The target is a DUF1801 domain-containing protein from Bacteroidota.

Target sequence: MKQVDAYFQQLTEPNKSCLLALQSIILQQDPDVTAEWKYAMPMYCYKGKMFCFIRVDSKSQLPYIGMVEGKRLNYPGLEQGDRARMKIMTFDPGADLPADVLHEMLNEALDFYRKGIIKIEKEKLNQHTRRAGKR

Starting minibinder sequence: SLQRRNQKEAIASASRSIKRLAKKYGPKNPAVVELQASLKSIKDAFKNRTLSDDDIDEALMKLMDGIDNAGGYHAKDD

Backbone model:
Amino acid sequence: MKQVDAYFQQLTEPNKSCLLALQSIILQQDPDVTAEWKYAMPMYCYKGKMFCFIRVDSKSQLPYIGMVEGKRLNYPGLEQGDRARMKIMTFDPGADLPADVLHEMLNEALDFYRKGIIKIEKEKLNQHTRRAGKR
Amino acid sequence: SLQRRNQKEAIASASRSIKRLAKKYGPKNPAVVELQASLKSIKDAFKNRTLSDDDIDEALMKLMDGIDNAGGYHAKDD
Repeated sequence: MKQVDAYFQQLTEPNKSCLLALQSIILQQDPDVTAEWKYAMPMYCYKGKMFCFIRVDSKSQLPYIGMVEGKRLNYPGLEQGDRARMKIMTFDPGADLPADVLHEMLNEALDFYRKGIIKIEKEKLNQHTRRAGKR
Repeated sequence: SLQRRNQKEAIASASRSIKRLAKKYGPKNPAVVELQASLKSIKDAFKNRTLSDDDIDEALMKLMDGIDNAGGYHAKDD
């Protein structure tokens, strides 16, 4: 959490507001989505399993969302490139975010996790349980 | 710099993830060998500054993608 906050604080406008809006949209999708710091970027996890991430691309200076299970998703602007699984959607930070498209895409992606298509490590599930952890 | 500190942290995270894959699938597994080689290349470039900081970031993103793709938690893709 501290490192995610620090990441946003070092950003300049309009990228800062764009990424903060993206974070809000992501966190609103499900109470089991948490903001974490992994691979030195804001990583959003569903019950501890990596789900999506956001960043400013250092070369293009444009904000983007990365979908960890992007291979399973087909949306306008969501590009795989030379990636094996993940896909990236890049935004114009001066324009309104496509909130309806983002809501639809994020909810579809979360269903892969909710329905067990994407299996969550037993270790990650134990971190979310209320009972004393079994090894 | 903050960027380089973050890159060092990301390299450490990638190293731990690849070690887990090596334990699960064996150190001679072709995907593990390829990921280890990619990590070594990134570490060398980071240490020796033979790539720009932005190129290091991009390489780390591709490594993250490759590590996740090789993981055994994607049951339908296996």

All structures and binding effects here are computed predictions, not measurements.

## Step 1: E9R

Q: I need a binder at least as good as the starting sequence. Does E9R clear that bar?

A: No, it is predicted to fall far short. In the binder's first helix, Glu9 hydrogen-bonds to target Gln3 and rests against Trp37. With the longer, oppositely charged arginine, no reliable binding pose emerges, so the cause is uncertain. The mutation is dropped.

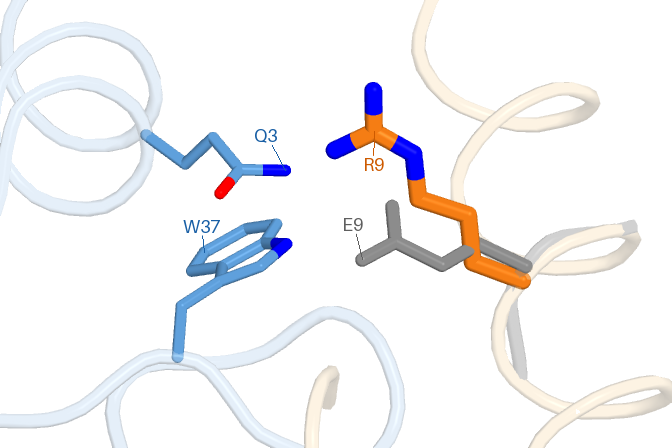
E9R overlaid on the earlier pose, with the old side chain gray, the new one orange, and target Gln3 and Trp37 blue. These views use one predicted model apiece and draw its polar contacts as dashes; the text goes by what most predictions agree on, which may be fewer bonds.

## Step 2: A14F

Q: A14F would impair recognition of the target. True?

A: Not true; predicted recognition improves. In helix 1, binder Ala14 only grazes target Tyr39, whereas phenylalanine packs against it, as binder Ser17 now does too. The larger ring probably buries more of the tyrosine. This variant becomes the parent sequence.

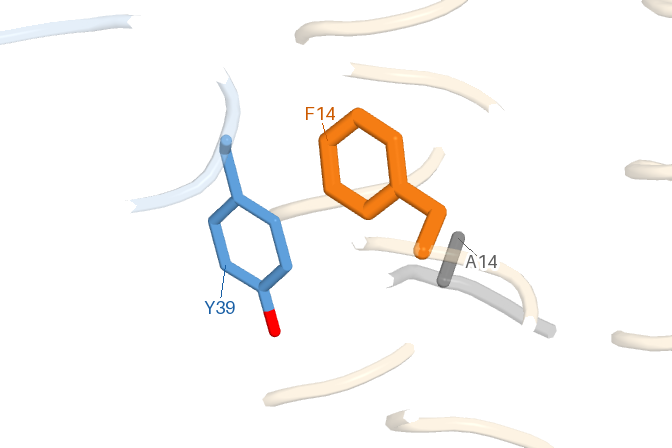
A14F beside target Tyr39.

## Step 3: K24E/N29D/M64L

Q: Does K24E/N29D/M64L raise binding?

A: It does, in the prediction. In helix 3, binder Leu64 keeps methionine's contacts with target Tyr39, Met41, Phe53 and Met86; its less flexible side chain may suit this hydrophobic patch. Binder Glu24 approaches the like-charged target Glu121, and Asp29 finds no lasting partner. The credit cannot be divided, and all three mutations carry forward.

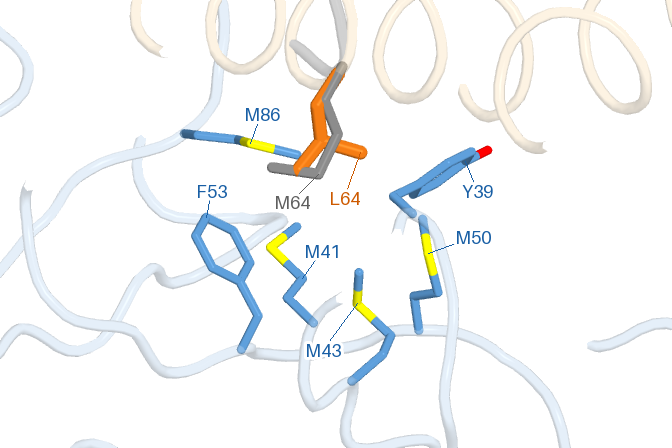
M64L among target Tyr39, Met41, Phe53 and Met86.

## Step 4: E9W

Q: Up, down, or flat: how does E9W affect binding?

A: Predicted binding goes down. Binder Glu9 now hydrogen-bonds to target Trp37 and lies against Ala40, while tryptophan merely brushes Ala40. Bulk seems a poor substitute for that polar contact, so Glu9 stays.

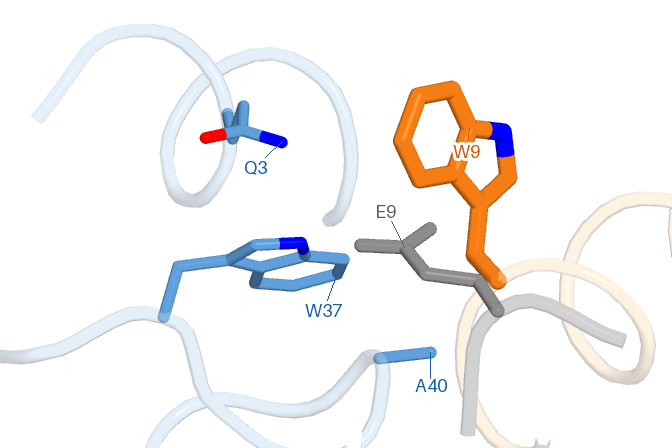
E9W near target Gln3, Trp37 and Ala40.

## Step 5: A10M/D65Q

Q: Should I expect A10M/D65Q to leave binding intact, or change it?

A: Expect a change for the worse. Binder position 10 trades target Tyr39 for Ala40. Binder Gln65 keeps aspartate's hydrogen bonds to the backbone of target Ala84, Arg85 and Met86, though a neutral amide may hold them less firmly. Salt bridges to target Lys59 also vanish. Neither mutation is kept.

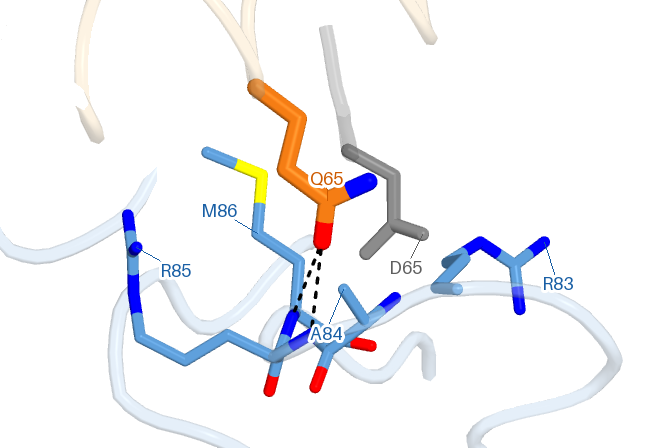
D65Q beside target Arg83, Ala84, Arg85 and Met86.

## Step 6: N6V/L64V/K76M

Q: Is N6V/L64V/K76M at least as good as the parent sequence?

A: No, its modelled binding is far weaker. The pose moves, and binder Val64 loses leucine's contacts with target Met41 and Phe53. Binder positions 6 and 76 make little or no contact before or after, so valine's short reach is the likeliest, though unproven, cause. The variant is discarded.

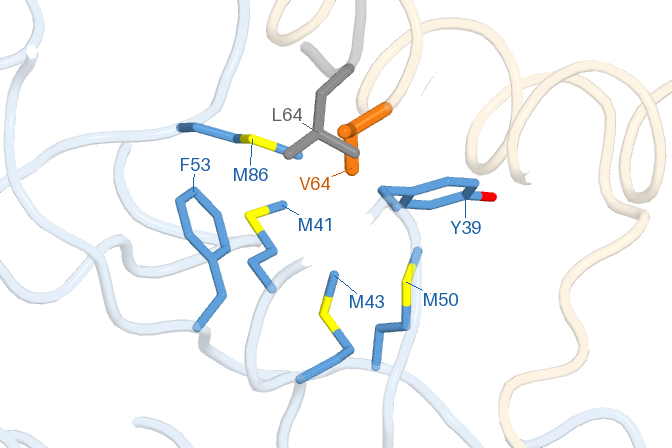
L64V among target Tyr39, Met41, Phe53 and Met86.

## Step 7: N6Y/M61R

Q: N6Y/M61R would impair recognition. True?

A: True, predicted recognition suffers. Binder Tyr6 gains packing against target Tyr7, Trp37 and Ala40. However, binder Arg61 abandons methionine's contacts with target Met41, Phe53 and Arg55, pairing with target Asp57 while nearing the positive Arg83. Salt bridges to target Lys59 disappear too. These costs plausibly outweigh the gains, and the parent sequence stays.

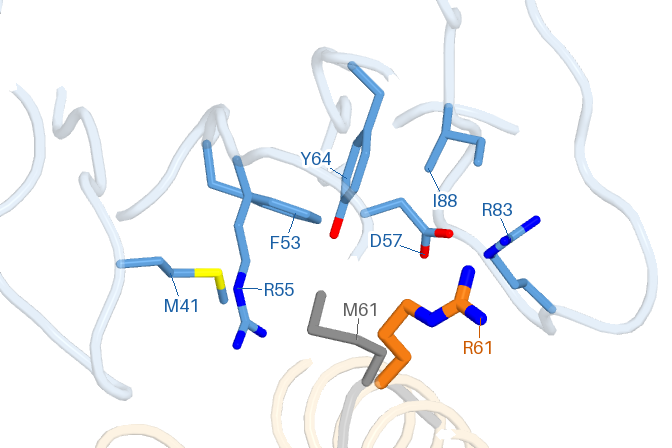
M61R near target Met41, Phe53, Arg55, Asp57 and Arg83.

## Step 8: G72D/D77E

Q: Does G72D/D77E raise binding?

A: It doesn't; computed binding is flat. In the binder's tail, Asp72 forms a salt bridge with target Arg85, which glycine hardly reached, while position 77 remains unengaged. An exposed charge pair may gain little over contact with water. Neither mutation carries forward.

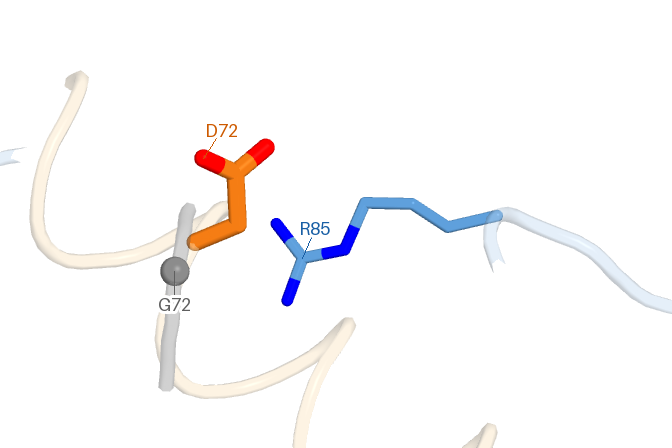
G72D beside target Arg85.

## Step 9: D54P

Q: Does D54P send binding up, down, or leave it flat?

A: Flat, as modelled. Early in helix 3, binder Pro54 loses aspartate's hydrogen bond to target Ser58 but still sits against Ser58 and Lys59, suggesting that the bond is dispensable. Asp54 stays.

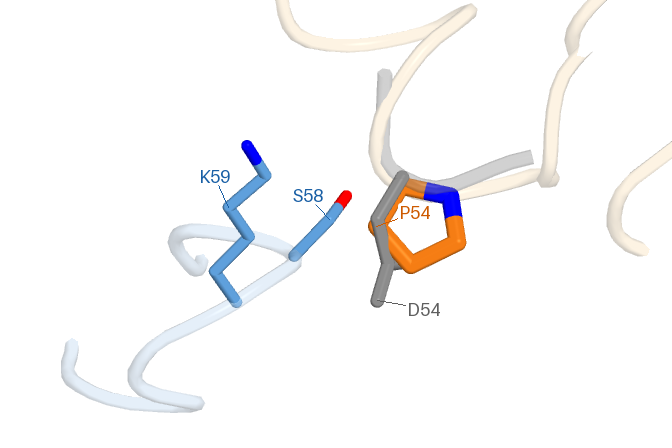
D54P beside target Ser58 and Lys59.

## Step 10: K23Y/E24Y

Q: Should I expect K23Y/E24Y to preserve binding, or change it?

A: Expect it to stay about the same. Binder Tyr23 adds a hydrogen bond to target Arg130. Binder Tyr24 removes the like-charge pairing with target Glu121 but only skims the target's C-terminal region. These contacts may be too peripheral to matter, and neither mutation is kept.

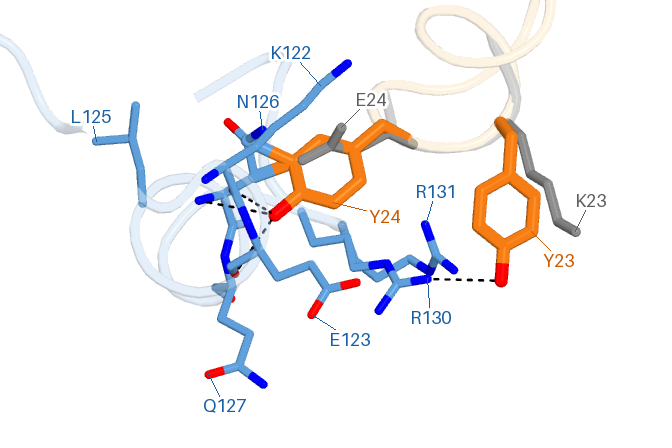
K23Y/E24Y near target Lys122, Leu125, Asn126 and Arg130.

## Step 11: F14A

Q: I need to match the parent sequence or beat it. Does F14A manage that?

A: No, it is predicted to miss by a wide margin. Alanine again scarcely reaches target Tyr39. Binder Ser13 and Ser17 also lose their contacts with that tyrosine, and binder Leu64 leaves target Phe53. Phe14 appears to support the surrounding interface, and it stays.

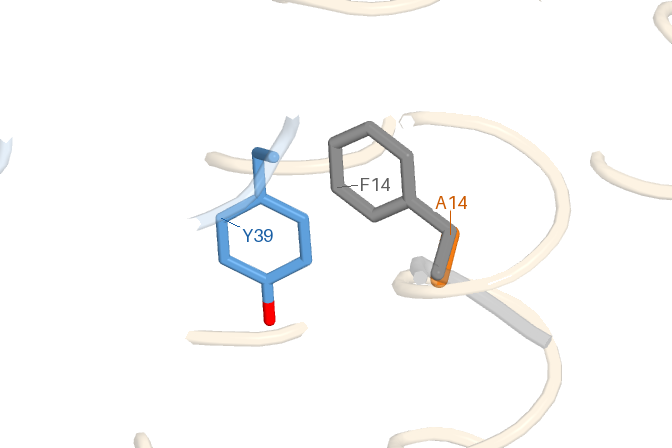
F14A beside target Tyr39.

## Step 12: F14A/L64M

Q: F14A/L64M would impair recognition. True?

A: True, and severely so in the prediction. Binder Met64 contacts the same target residues as leucine, but Ala14 and Ser17 no longer pack against target Tyr39, and the pose moves. Methionine apparently cannot make up for the missing ring. The parent sequence stands.

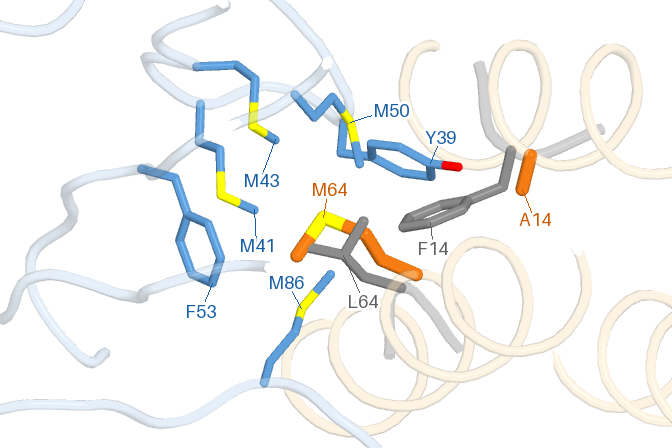
F14A/L64M among target Tyr39, Met41, Phe53 and Met86.

## Step 13: D68V/N69D

Q: Does D68V/N69D raise binding?

A: It does, as computed. Binder Val68 keeps aspartate's contacts with target Val68 and Met86 while removing a negative charge near target Glu69. Binder Asp69, still against target Ala84, takes over the salt bridge to target Arg85. The pose adjusts, and binder Tyr73 engages target Met50, Val68 and Glu69. Relocating the charge probably eases repulsion, though neither mutation is tested alone. Both join the parent sequence.

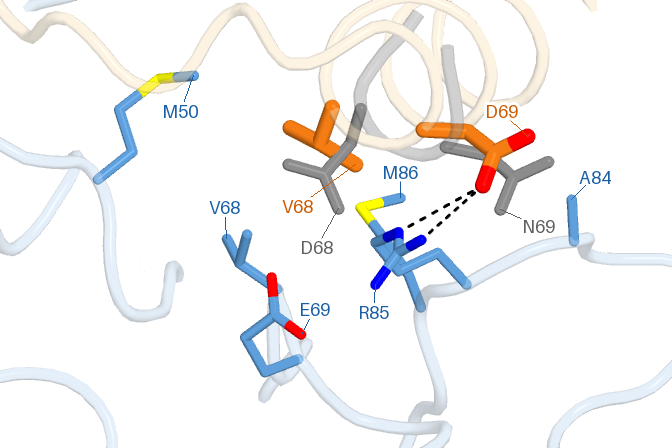
D68V/N69D near target Val68, Glu69, Ala84, Arg85 and Met86.

## Step 14: D54E

Q: Up, down, or flat: what does D54E do to binding?

A: Predicted binding is flat. Like proline, binder Glu54 gives up the hydrogen bond to target Ser58 while staying against Ser58 and Lys59. The position seems tolerant, and Asp54 remains.

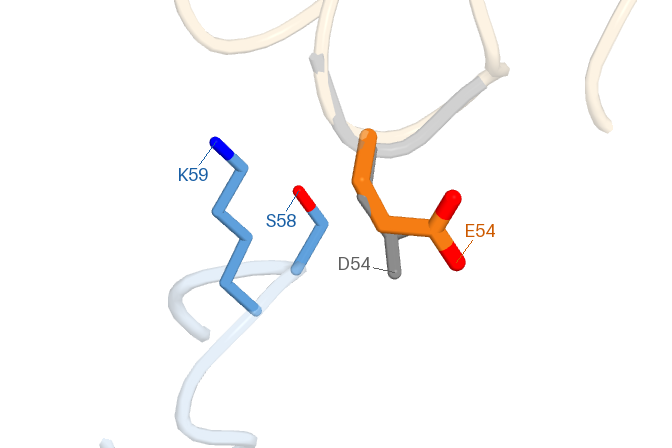
D54E beside target Ser58 and Lys59.

## Step 15: D65Y/G71Y/Y73E

Q: Should I expect D65Y/G71Y/Y73E to leave binding intact, or change it?

A: Expect it to weaken. Binder Tyr65 loses aspartate's hydrogen bonds to the target backbone. Binder Glu73 retains target Ile118 but loses Met50, Val68 and Glu69, while binder position 71 remains without a partner. The pose also changes. Either set of losses could explain the decline, and the variant is dropped.

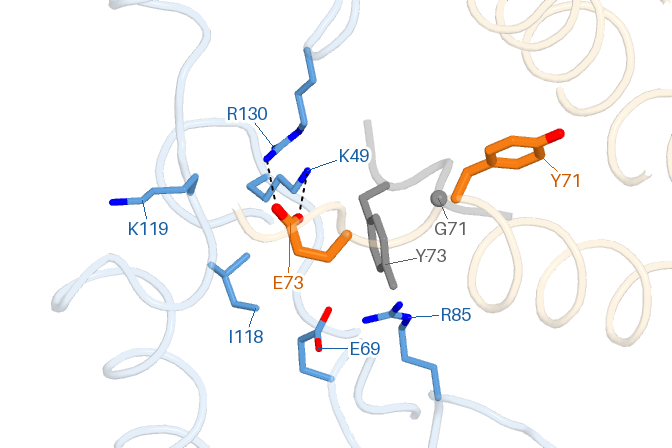
G71Y/Y73E, with the old binder overlaid on the new pose, near target Lys49, Glu69, Arg85 and Ile118.

## Step 16: V68F/Y73D

Q: Does V68F/Y73D clear the bar set by the parent sequence?

A: Yes, it roughly matches it in the prediction. Binder Phe68 extends beyond valine's contacts to target Met43, Met50 and Phe53. Binder Asp73 gains a salt bridge to target Lys49 but replaces tyrosine's hydrogen bond to target Glu69 with a like-charge approach. Binder Asp69 loses its bridge to target Arg85. Gains and losses may cancel, and the parent sequence stays.

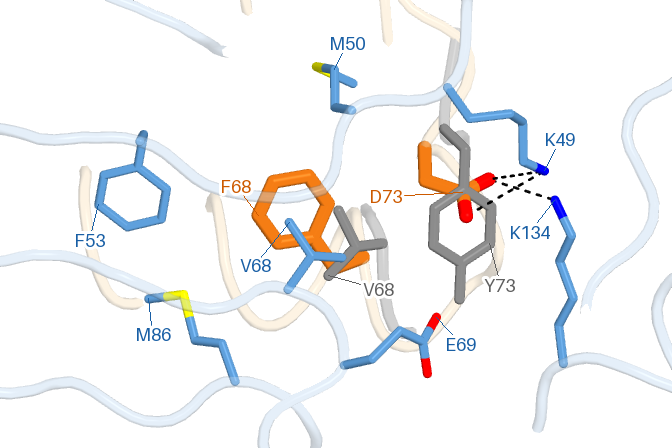
V68F/Y73D near target Lys49, Met50, Phe53, Glu69 and Met86.

## What the target wants

The best design comes from step 13. It carries A14F/K24E/N29D/M64L/D68V/N69D and is predicted to bind far better than the start.

Final sequence: SLQRRNQKEAIASFSRSIKRLAKEYGPKDPAVVELQASLKSIKDAFKNRTLSDDDIDEALMKLLDGIVDAGGYHAKDD

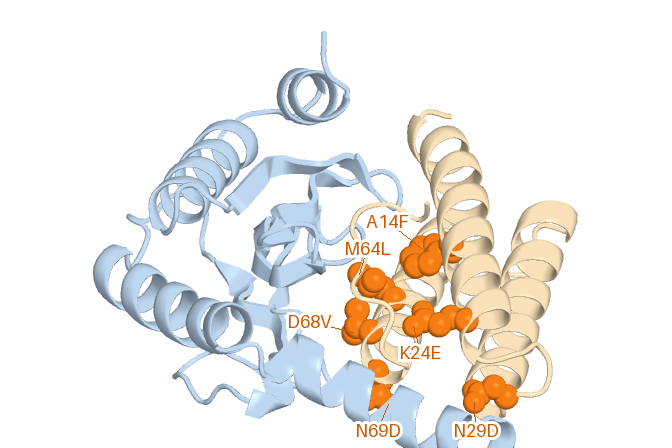
The final complex, with the target pale blue, the binder pale orange, and side chains that differ from the start as orange spheres.

The predictions favor a hydrophobic center: binder Phe14 against target Tyr39, with binder Met61 and Leu64 covering the patch around target Phe53. Around it, they favor binder Glu9 bonding to target Trp37, and binder Asp65 holding the backbone of target Ala84 through Met86. A nonpolar binder residue at 68 does well alongside an acid at 69 facing target Arg85, with binder Tyr73 reaching target Met50 and Glu69.

They disfavor alanine at binder position 14 and arginine or tryptophan at 9. Variants containing Arg61, Val64, Gln65 or Tyr65 also fare worse, although each carries other mutations. Binder position 54 tolerates change, and added contacts from positions 23, 24 and 72 bring no clear predicted gain.